# A nanobody against carboxymuconolactone decarboxylase, change by change

Our target was a bacterial carboxymuconolactone decarboxylase protein: MNAERYERGARMLAAVDGVAGLEVVETLAKSFPDFARYVVEFPFGDIYTREGLGLRERELATVAALCALGNALSQLRVHVHAALHVGCKPGEVVEVVMQMAVYAGFPAALNGLSVVREVFAETGIQLPLD

Our starting binder was this nanobody: QLQLVETGGGLVKPGGSLRLSCVVSGFNVSEYLMAWVRQAPGKELEWVSSIFAEFDYTYYEDSVKGRFTISTDNAKNTLYLQMSSLKPEDTAVYYCARSLLPRYYILYWGQGTQVTVSS

Backbone model:
Amino acid sequence: MNAERYERGARMLAAVDGVAGLEVVETLAKSFPDFARYVVEFPFGDIYTREGLGLRERELATVAALCALGNALSQLRVHVHAALHVGCKPGEVVEVVMQMAVYAGFPAALNGLSVVREVFAETGIQLPLD
Amino acid sequence: QLQLVETGGGLVKPGGSLRLSCVVSGFNVSEYLMAWVRQAPGKELEWVSSIFAEFDYTYYEDSVKGRFTISTDNAKNTLYLQMSSLKPEDTAVYYCARSLLPRYYILYWGQGTQVTVSS
Repeated sequence: MNAERYERGARMLAAVDGVAGLEVVETLAKSFPDFARYVVEFPFGDIYTREGLGLRERELATVAALCALGNALSQLRVHVHAALHVGCKPGEVVEVVMQMAVYAGFPAALNGLSVVREVFAETGIQLPLD
Repeated sequence: QLQLVETGGGLVKPGGSLRLSCVVSGFNVSEYLMAWVRQAPGKELEWVSSIFAEFDYTYYEDSVKGRFTISTDNAKNTLYLQMSSLKPEDTAVYYCARSLLPRYYILYWGQGTQVTVSS
């Protein structure tokens, strides 16, 4: 194990996913330790640490991708929380998910908006937005 | 060279308090996930608490939650464990550690400091 690569990824994971992010990976590591290490080292240690795109933009792009996939709603929930945590405005998250109606269809966008509604309720964000 | 030096252990009566200190050299304590782990006589290592000071995230084992407080003084590069309402079950050697996960994968640890809670 390259501890420096892992710790770089863990710091980025903490920055993106908040206090619970390391615990989610810890739970995964109990059953699938190699895959948990891959989750920390590659997405967060290698990709998210690149200078070419800020965390805000990375999380909006991730929300778009997960919404459009249509079958990744549990991961979409994680990344709606992450987007808010890294400083995306609630309106920006809503706009990204609504835009997926154009590219992934209304079923994907409606499912995505349901996830947004649930996360906003959990975090105290009132809908409709002003 | 990386060095973690624990101090502050001792003998204390049940209900008492102690503050453990860990002076760190070789890296900045606030930039890494830091932990306290303990080992009671004849038992396995037990995780106690962790902190990621850069983000102000703290994690506690259930049996110490509300009684122990983990913190750092970044100017002194020092990790602390404030222990209160101590019980005989808290008797152990306490180690300061740098870890990869809140509860697992200790990379570096000190030589430990003994805490004994007895009447």

The site lay mostly on helices near the target's N-terminus. The nanobody's CDR2 loop covered target R11, A14 and the loop at G18 and V19. CDR3 reached target Y6, E7, L22, E23 and E26, while CDR1 sat beside target E7 and R11. Numbering is sequential along each chain, without an antibody scheme.

Nothing was measured in a lab: every structure and outcome here was computed. In each round, a script changed the best design so far, which we'll call the parent.

## 1. Y32R+S99T

Binder Y32, in CDR1, rested against target E7, which S99 in CDR3 only grazed. In this variant, the predicted bond with the target was stronger than in the parent, and both changes were carried forward.

T99 still only grazed E7, while R32 sat near target R11, another positive charge. These contacts don't explain the gain, and this round alone couldn't assign the credit.

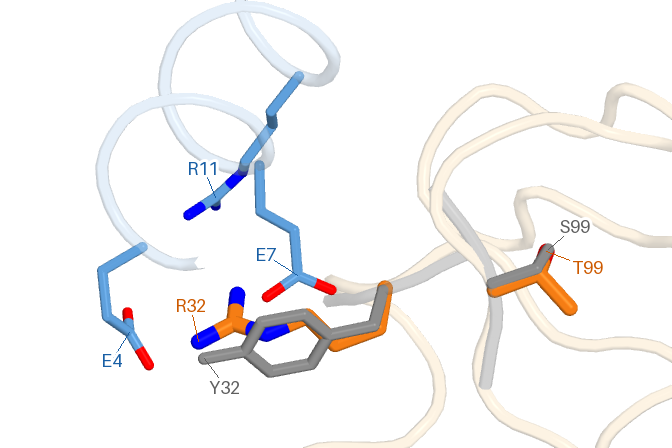
Y32R+S99T near target E4, E7 and R11, with old side chains gray, new ones orange and target residues blue. The close-ups each come from a single predicted structure, whose polar contacts are dashed; the text follows the consensus of the predictions, so the two can differ.

## 2. L33M+Y104N

Binder L33, in CDR1, had no consistent contact, while Y104 in CDR3 lay against target E26 and K30. The variant was expected to bind on par with the parent, which stayed in place.

M33 just brushed target L22, and N104 just brushed E26. The ring at 104 therefore seemed dispensable, although added packing by binder L101 and R103 could have masked a cost.

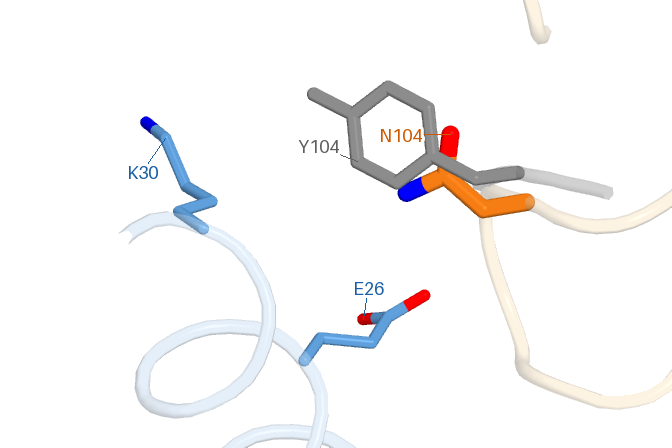
Y104N beside target E26 and K30.

## 3. Y57F+R103K

Binder Y57, in CDR2, covered target A14, G18 and V19, hydrogen-bonding to H85 and the backbones of A14 and V19. R103, in CDR3, formed salt bridges with target E23 and E26. Together, the changes were a large setback for predicted binding and were dropped.

No reliable pose emerged, so we had no new contacts to read. Losing the tyrosine's hydroxyl, the arginine's broad charged group, or both might have been responsible.

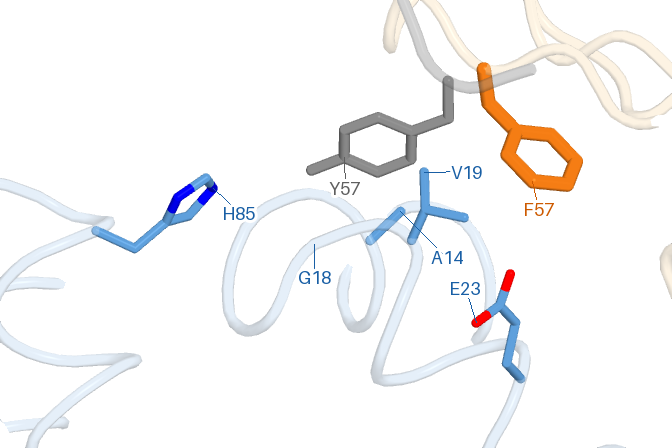
Y57F with target A14, G18, V19, E23 and H85.

## 4. F55Q+L100I

Binder F55, in CDR2, lay over target R11, A14 and A15, and L100 in CDR3 touched target M1, Y6 and E7. The variant's modelled hold on the target was far weaker, so the parent remained.

Again, the binder couldn't be placed with confidence. Polar glutamine may have suited the alanine patch poorly, or isoleucine's branching near the backbone may have disturbed CDR3.

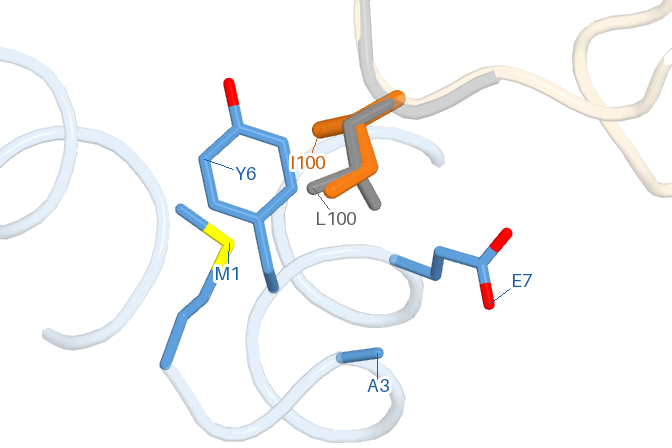
L100I laid onto the parent's pose, beside target M1, A3, Y6 and E7.

## 5. Y104S

Here binder Y104, whose ring leaned on target E26 and K30, changed alone. The computed bond with the target was stronger, and this variant became the parent.

S104 hydrogen-bonded to E26 through both its side chain and its backbone, and binder L101 gained packing against target Y6. A short hydroxyl-bearing side chain probably suited the glutamate better than a bulky ring did.

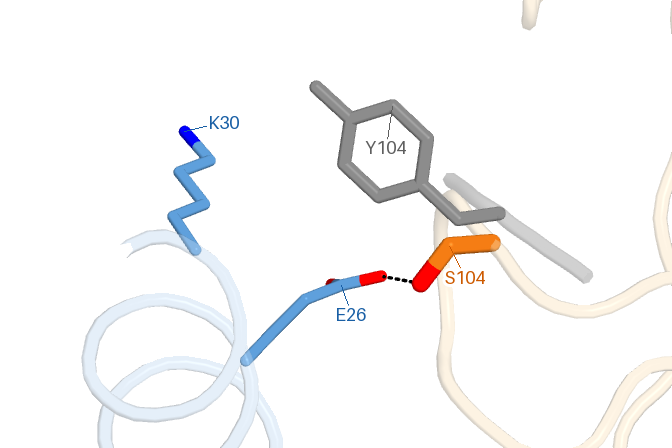
Y104S beside target E26 and K30.

## 6. Y57F+P102G

Binder Y57 hydrogen-bonded to target H85 and the A14 backbone, while P102 in CDR3 sat against target L22. The variant was predicted to bind far more weakly than the parent and was set aside.

F57 lacked those bonds and now lay against target V19, L22, E23 and E26, while G102 hardly reached E26. Binder Y59 also lost its bond to the target's V19 backbone. A missing hydroxyl and a more flexible loop could each have contributed.

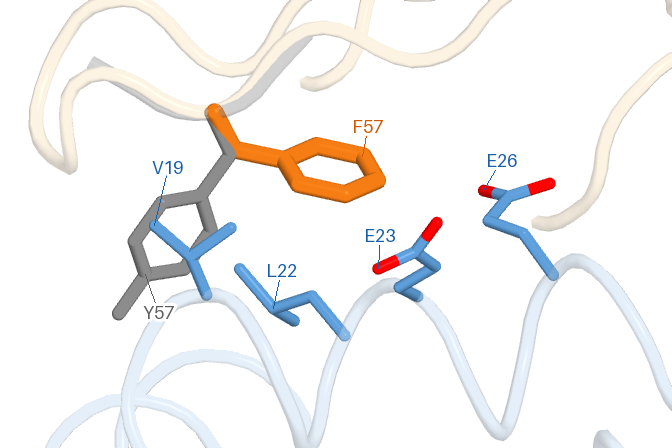
Y57F near target V19, L22, E23 and E26, with the parent laid onto the new pose.

## 7. R98K+R103D

Both CDR3 arginines made salt bridges, R98 with target E7 and R103 with target E23 and E26. Introduced into this binder, the pair was a major setback for modelled binding and wasn't kept.

The nanobody took a different pose, with K98 pairing with target E26, and D103 pairing with target R11 close to negative E7. Placing an acid opposite two glutamates plausibly disfavored the original pose, though R98K may have shared the blame.

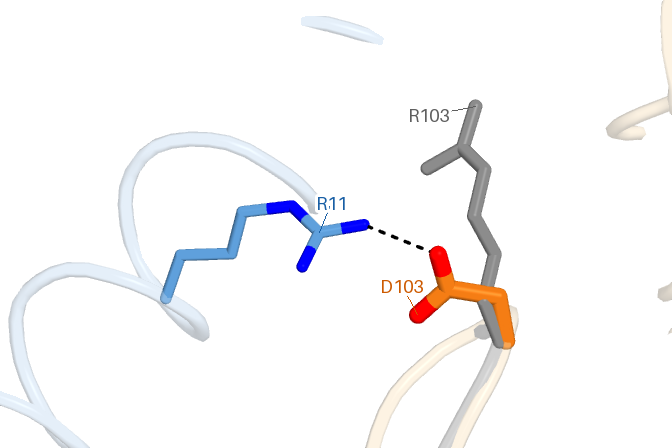
R103D and target R11, with the parent laid onto the new pose.

## 8. F55Q+R98K

Binder F55 covered target R11, A14 and A15, and binder R98 paired with target E7. With both changed, the predicted hold was much weaker, and the parent stood.

K98 kept the salt bridge, but the pose shifted. Q55 moved against target V19, and binder Y57 lost its contacts with A14 and G18. That pattern suggested the missing ring mattered, without isolating it.

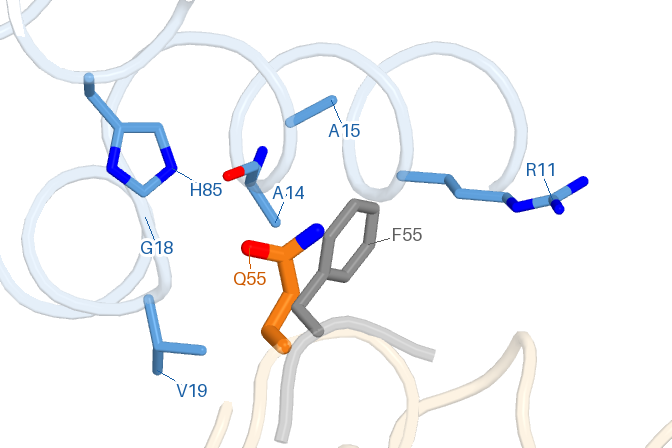
F55Q among target R11, A14, A15, G18, V19 and H85.

## 9. Y57F+Y105F

This round removed two binder hydroxyls: that of Y57, bonded to target A14 and H85, and that of Y105, a CDR3 residue touching target Y6. The computed bond with the target was far weaker than the parent's, so neither change was kept.

F57 lay against target G18, V19 and L22 without hydrogen bonds, and F105 had no lasting contact. Binder Y59 also lost its bond to V19. Either change might have loosened the fit.

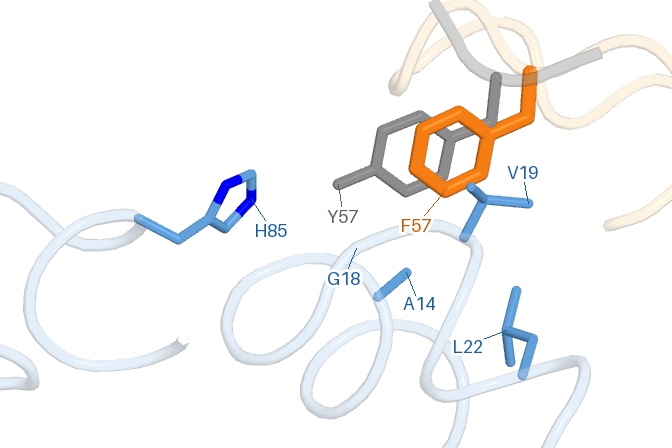
Y57F with target A14, G18, V19, L22 and H85.

## 10. F55Y

This change added a hydroxyl to binder F55, the ring over target R11, A14 and A15. The variant was expected to show far weaker binding than the parent and was discarded.

Y55 still touched both alanines, but traded packing against R11 for a hydrogen bond to its backbone. Perhaps this spot tolerates polar groups poorly, which would also fit both F55Q variants. Notice that a new hydrogen bond needn't be a net gain.

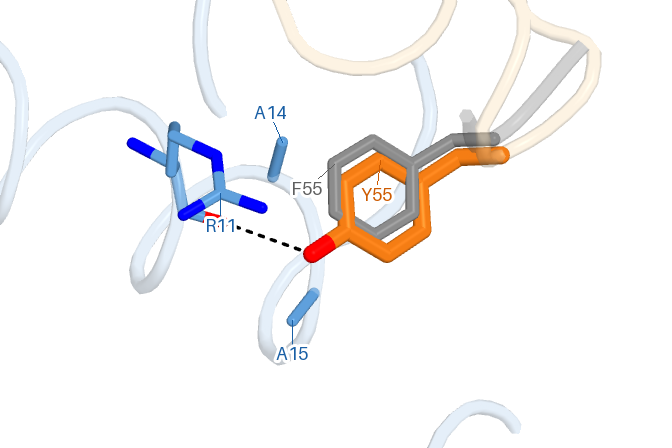
F55Y beside target R11, A14 and A15.

## 11. R32Y

Binder R32, sitting near target R11, went back to tyrosine while T99 stayed. The reversal was a setback for predicted binding, so the arginine remained.

Y32 regained its packing against target E7, and binder E31 regained a backbone hydrogen bond to R11. This comparison showed that arginine itself was preferred at 32, yet the contacts didn't reveal why.

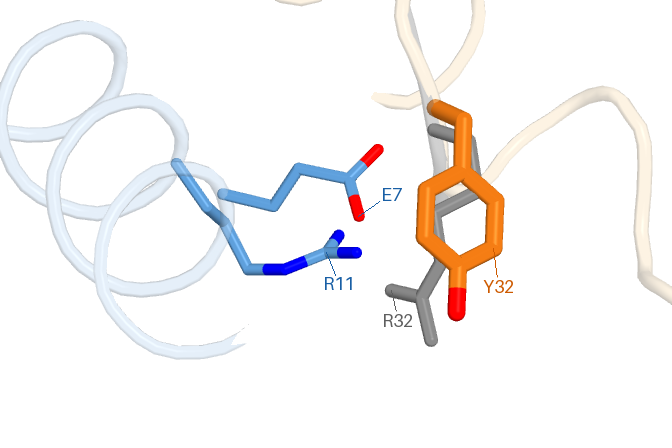
R32Y near target E7 and R11.

## 12. E31Y+L100Y

Binder E31, in CDR1, leaned on target R11, and binder L100 touched target M1, Y6 and E7. In this variant, the modelled hold was weaker, and the parent was retained.

Y31 still met R11. Y100 lay against target A3, Y6 and E7, with a hydrogen bond from its backbone to Y6, while binder L101 lost its Y6 contact. The cost could have come from removing an acid near R11 or from crowding CDR3.

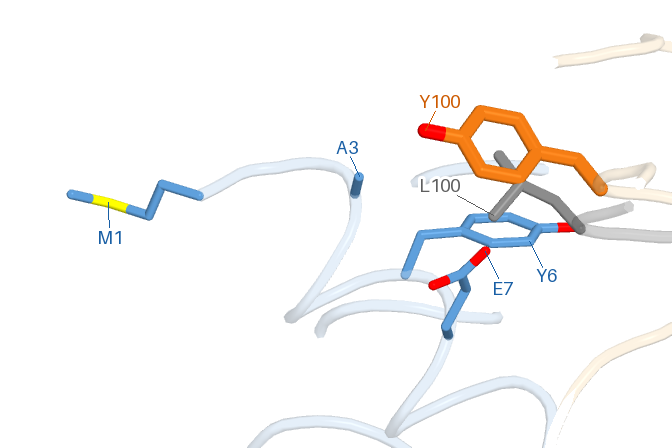
L100Y beside target M1, A3, Y6 and E7.

## 13. L101K

Binder L101, in CDR3, nestled against target Y6 and E26. With lysine there, the predicted bond with the target was far weaker, and the change was dropped.

K101 kept contact with Y6 but formed no salt bridge with E26. Binder F52 and P102 both came off target L22, and binder R103 lost its backbone hydrogen bond to E26. A charge in this hydrophobic position probably unsettled the surrounding packing.

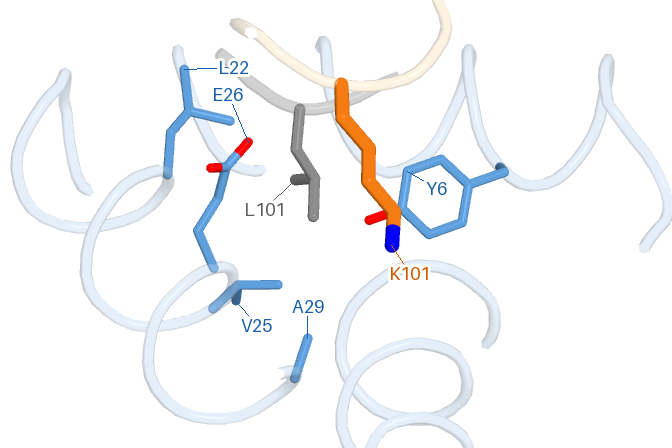
L101K among target Y6, L22, V25, E26 and A29.

## 14. S104F

Binder S104 hydrogen-bonded to target E26 through side chain and backbone. The phenylalanine variant was expected to bind more weakly than the parent, so serine stayed.

F104 rested against target E26 and A29 without those bonds. As with the original tyrosine, ring packing seemed to be worth less here than hydrogen bonding.

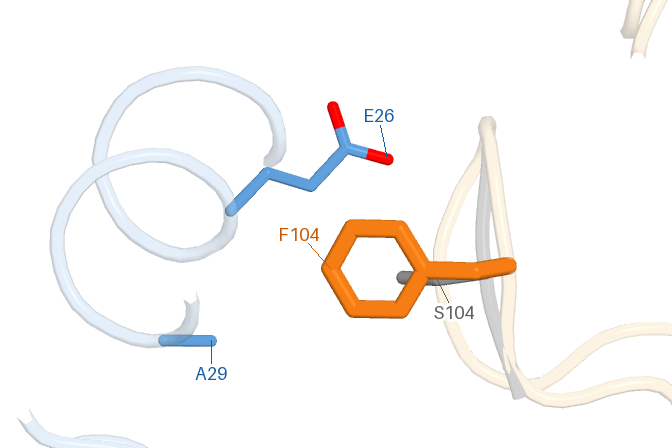
S104F beside target E26 and A29.

## 15. Y57F

Binder Y57 covered target A14, G18 and V19 and hydrogen-bonded to H85 and the A14 backbone. With only its hydroxyl removed, the binder's computed hold was far weaker, and the parent stood.

F57 kept the same packing partners but lost the hydrogen bonds, so the hydroxyl appeared to be an anchor. Its loss could also have been enough to account for rounds 3, 6 and 9.

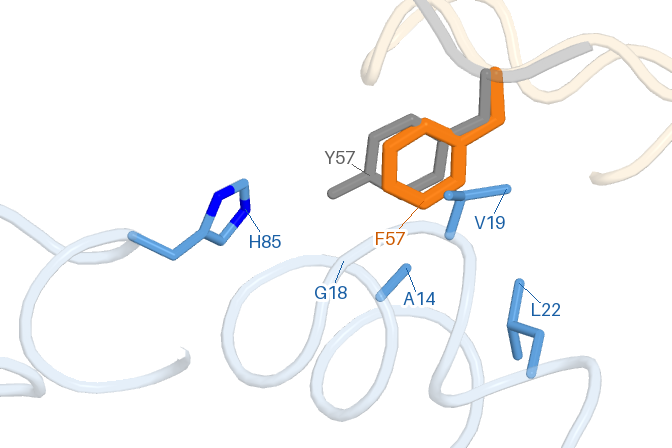
Y57F among target A14, G18, V19, L22 and H85.

## What this target wants

The best design came from round 5 and carried Y32R+S99T+Y104S: QLQLVETGGGLVKPGGSLRLSCVVSGFNVSERLMAWVRQAPGKELEWVSSIFAEFDYTYYEDSVKGRFTISTDNAKNTLYLQMSSLKPEDTAVYYCARTLLPRSYILYWGQGTQVTVSS

It was predicted to bind far better than the start, with a confidently modelled interface.

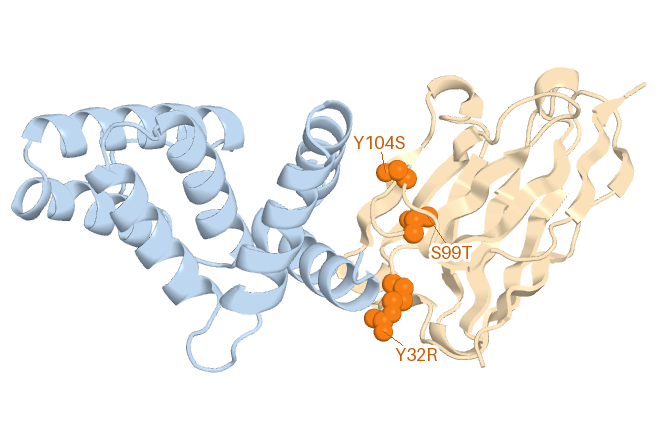
The whole complex, with the target pale blue, the binder pale orange and the Y32R+S99T+Y104S side chains as orange spheres.

So what did the predictions favor? In the binder's CDR2, they favored phenylalanine at 55 over target R11, A14 and A15, and tyrosine at 57 to bond with A14 and H85. In CDR3, they favored hydrophobic leucine at 101 and small, polar serine at 104 facing target E26. Arginine beat tyrosine at 32 for unclear reasons, and S99T was never tested alone.

Binder R98 and R103 supplied positive charge opposite the target's glutamates, while L100 and P102 supplied nonpolar packing, though these were only changed alongside other positions. Binder F52, E54 and Y59 added packing, a salt bridge and a hydrogen bond, respectively, but were never varied.

The predictions argued against polar groups at 55, losing the hydroxyl at 57, lysine at 101, a bulky ring at 104 and, less certainly, an acid at 103.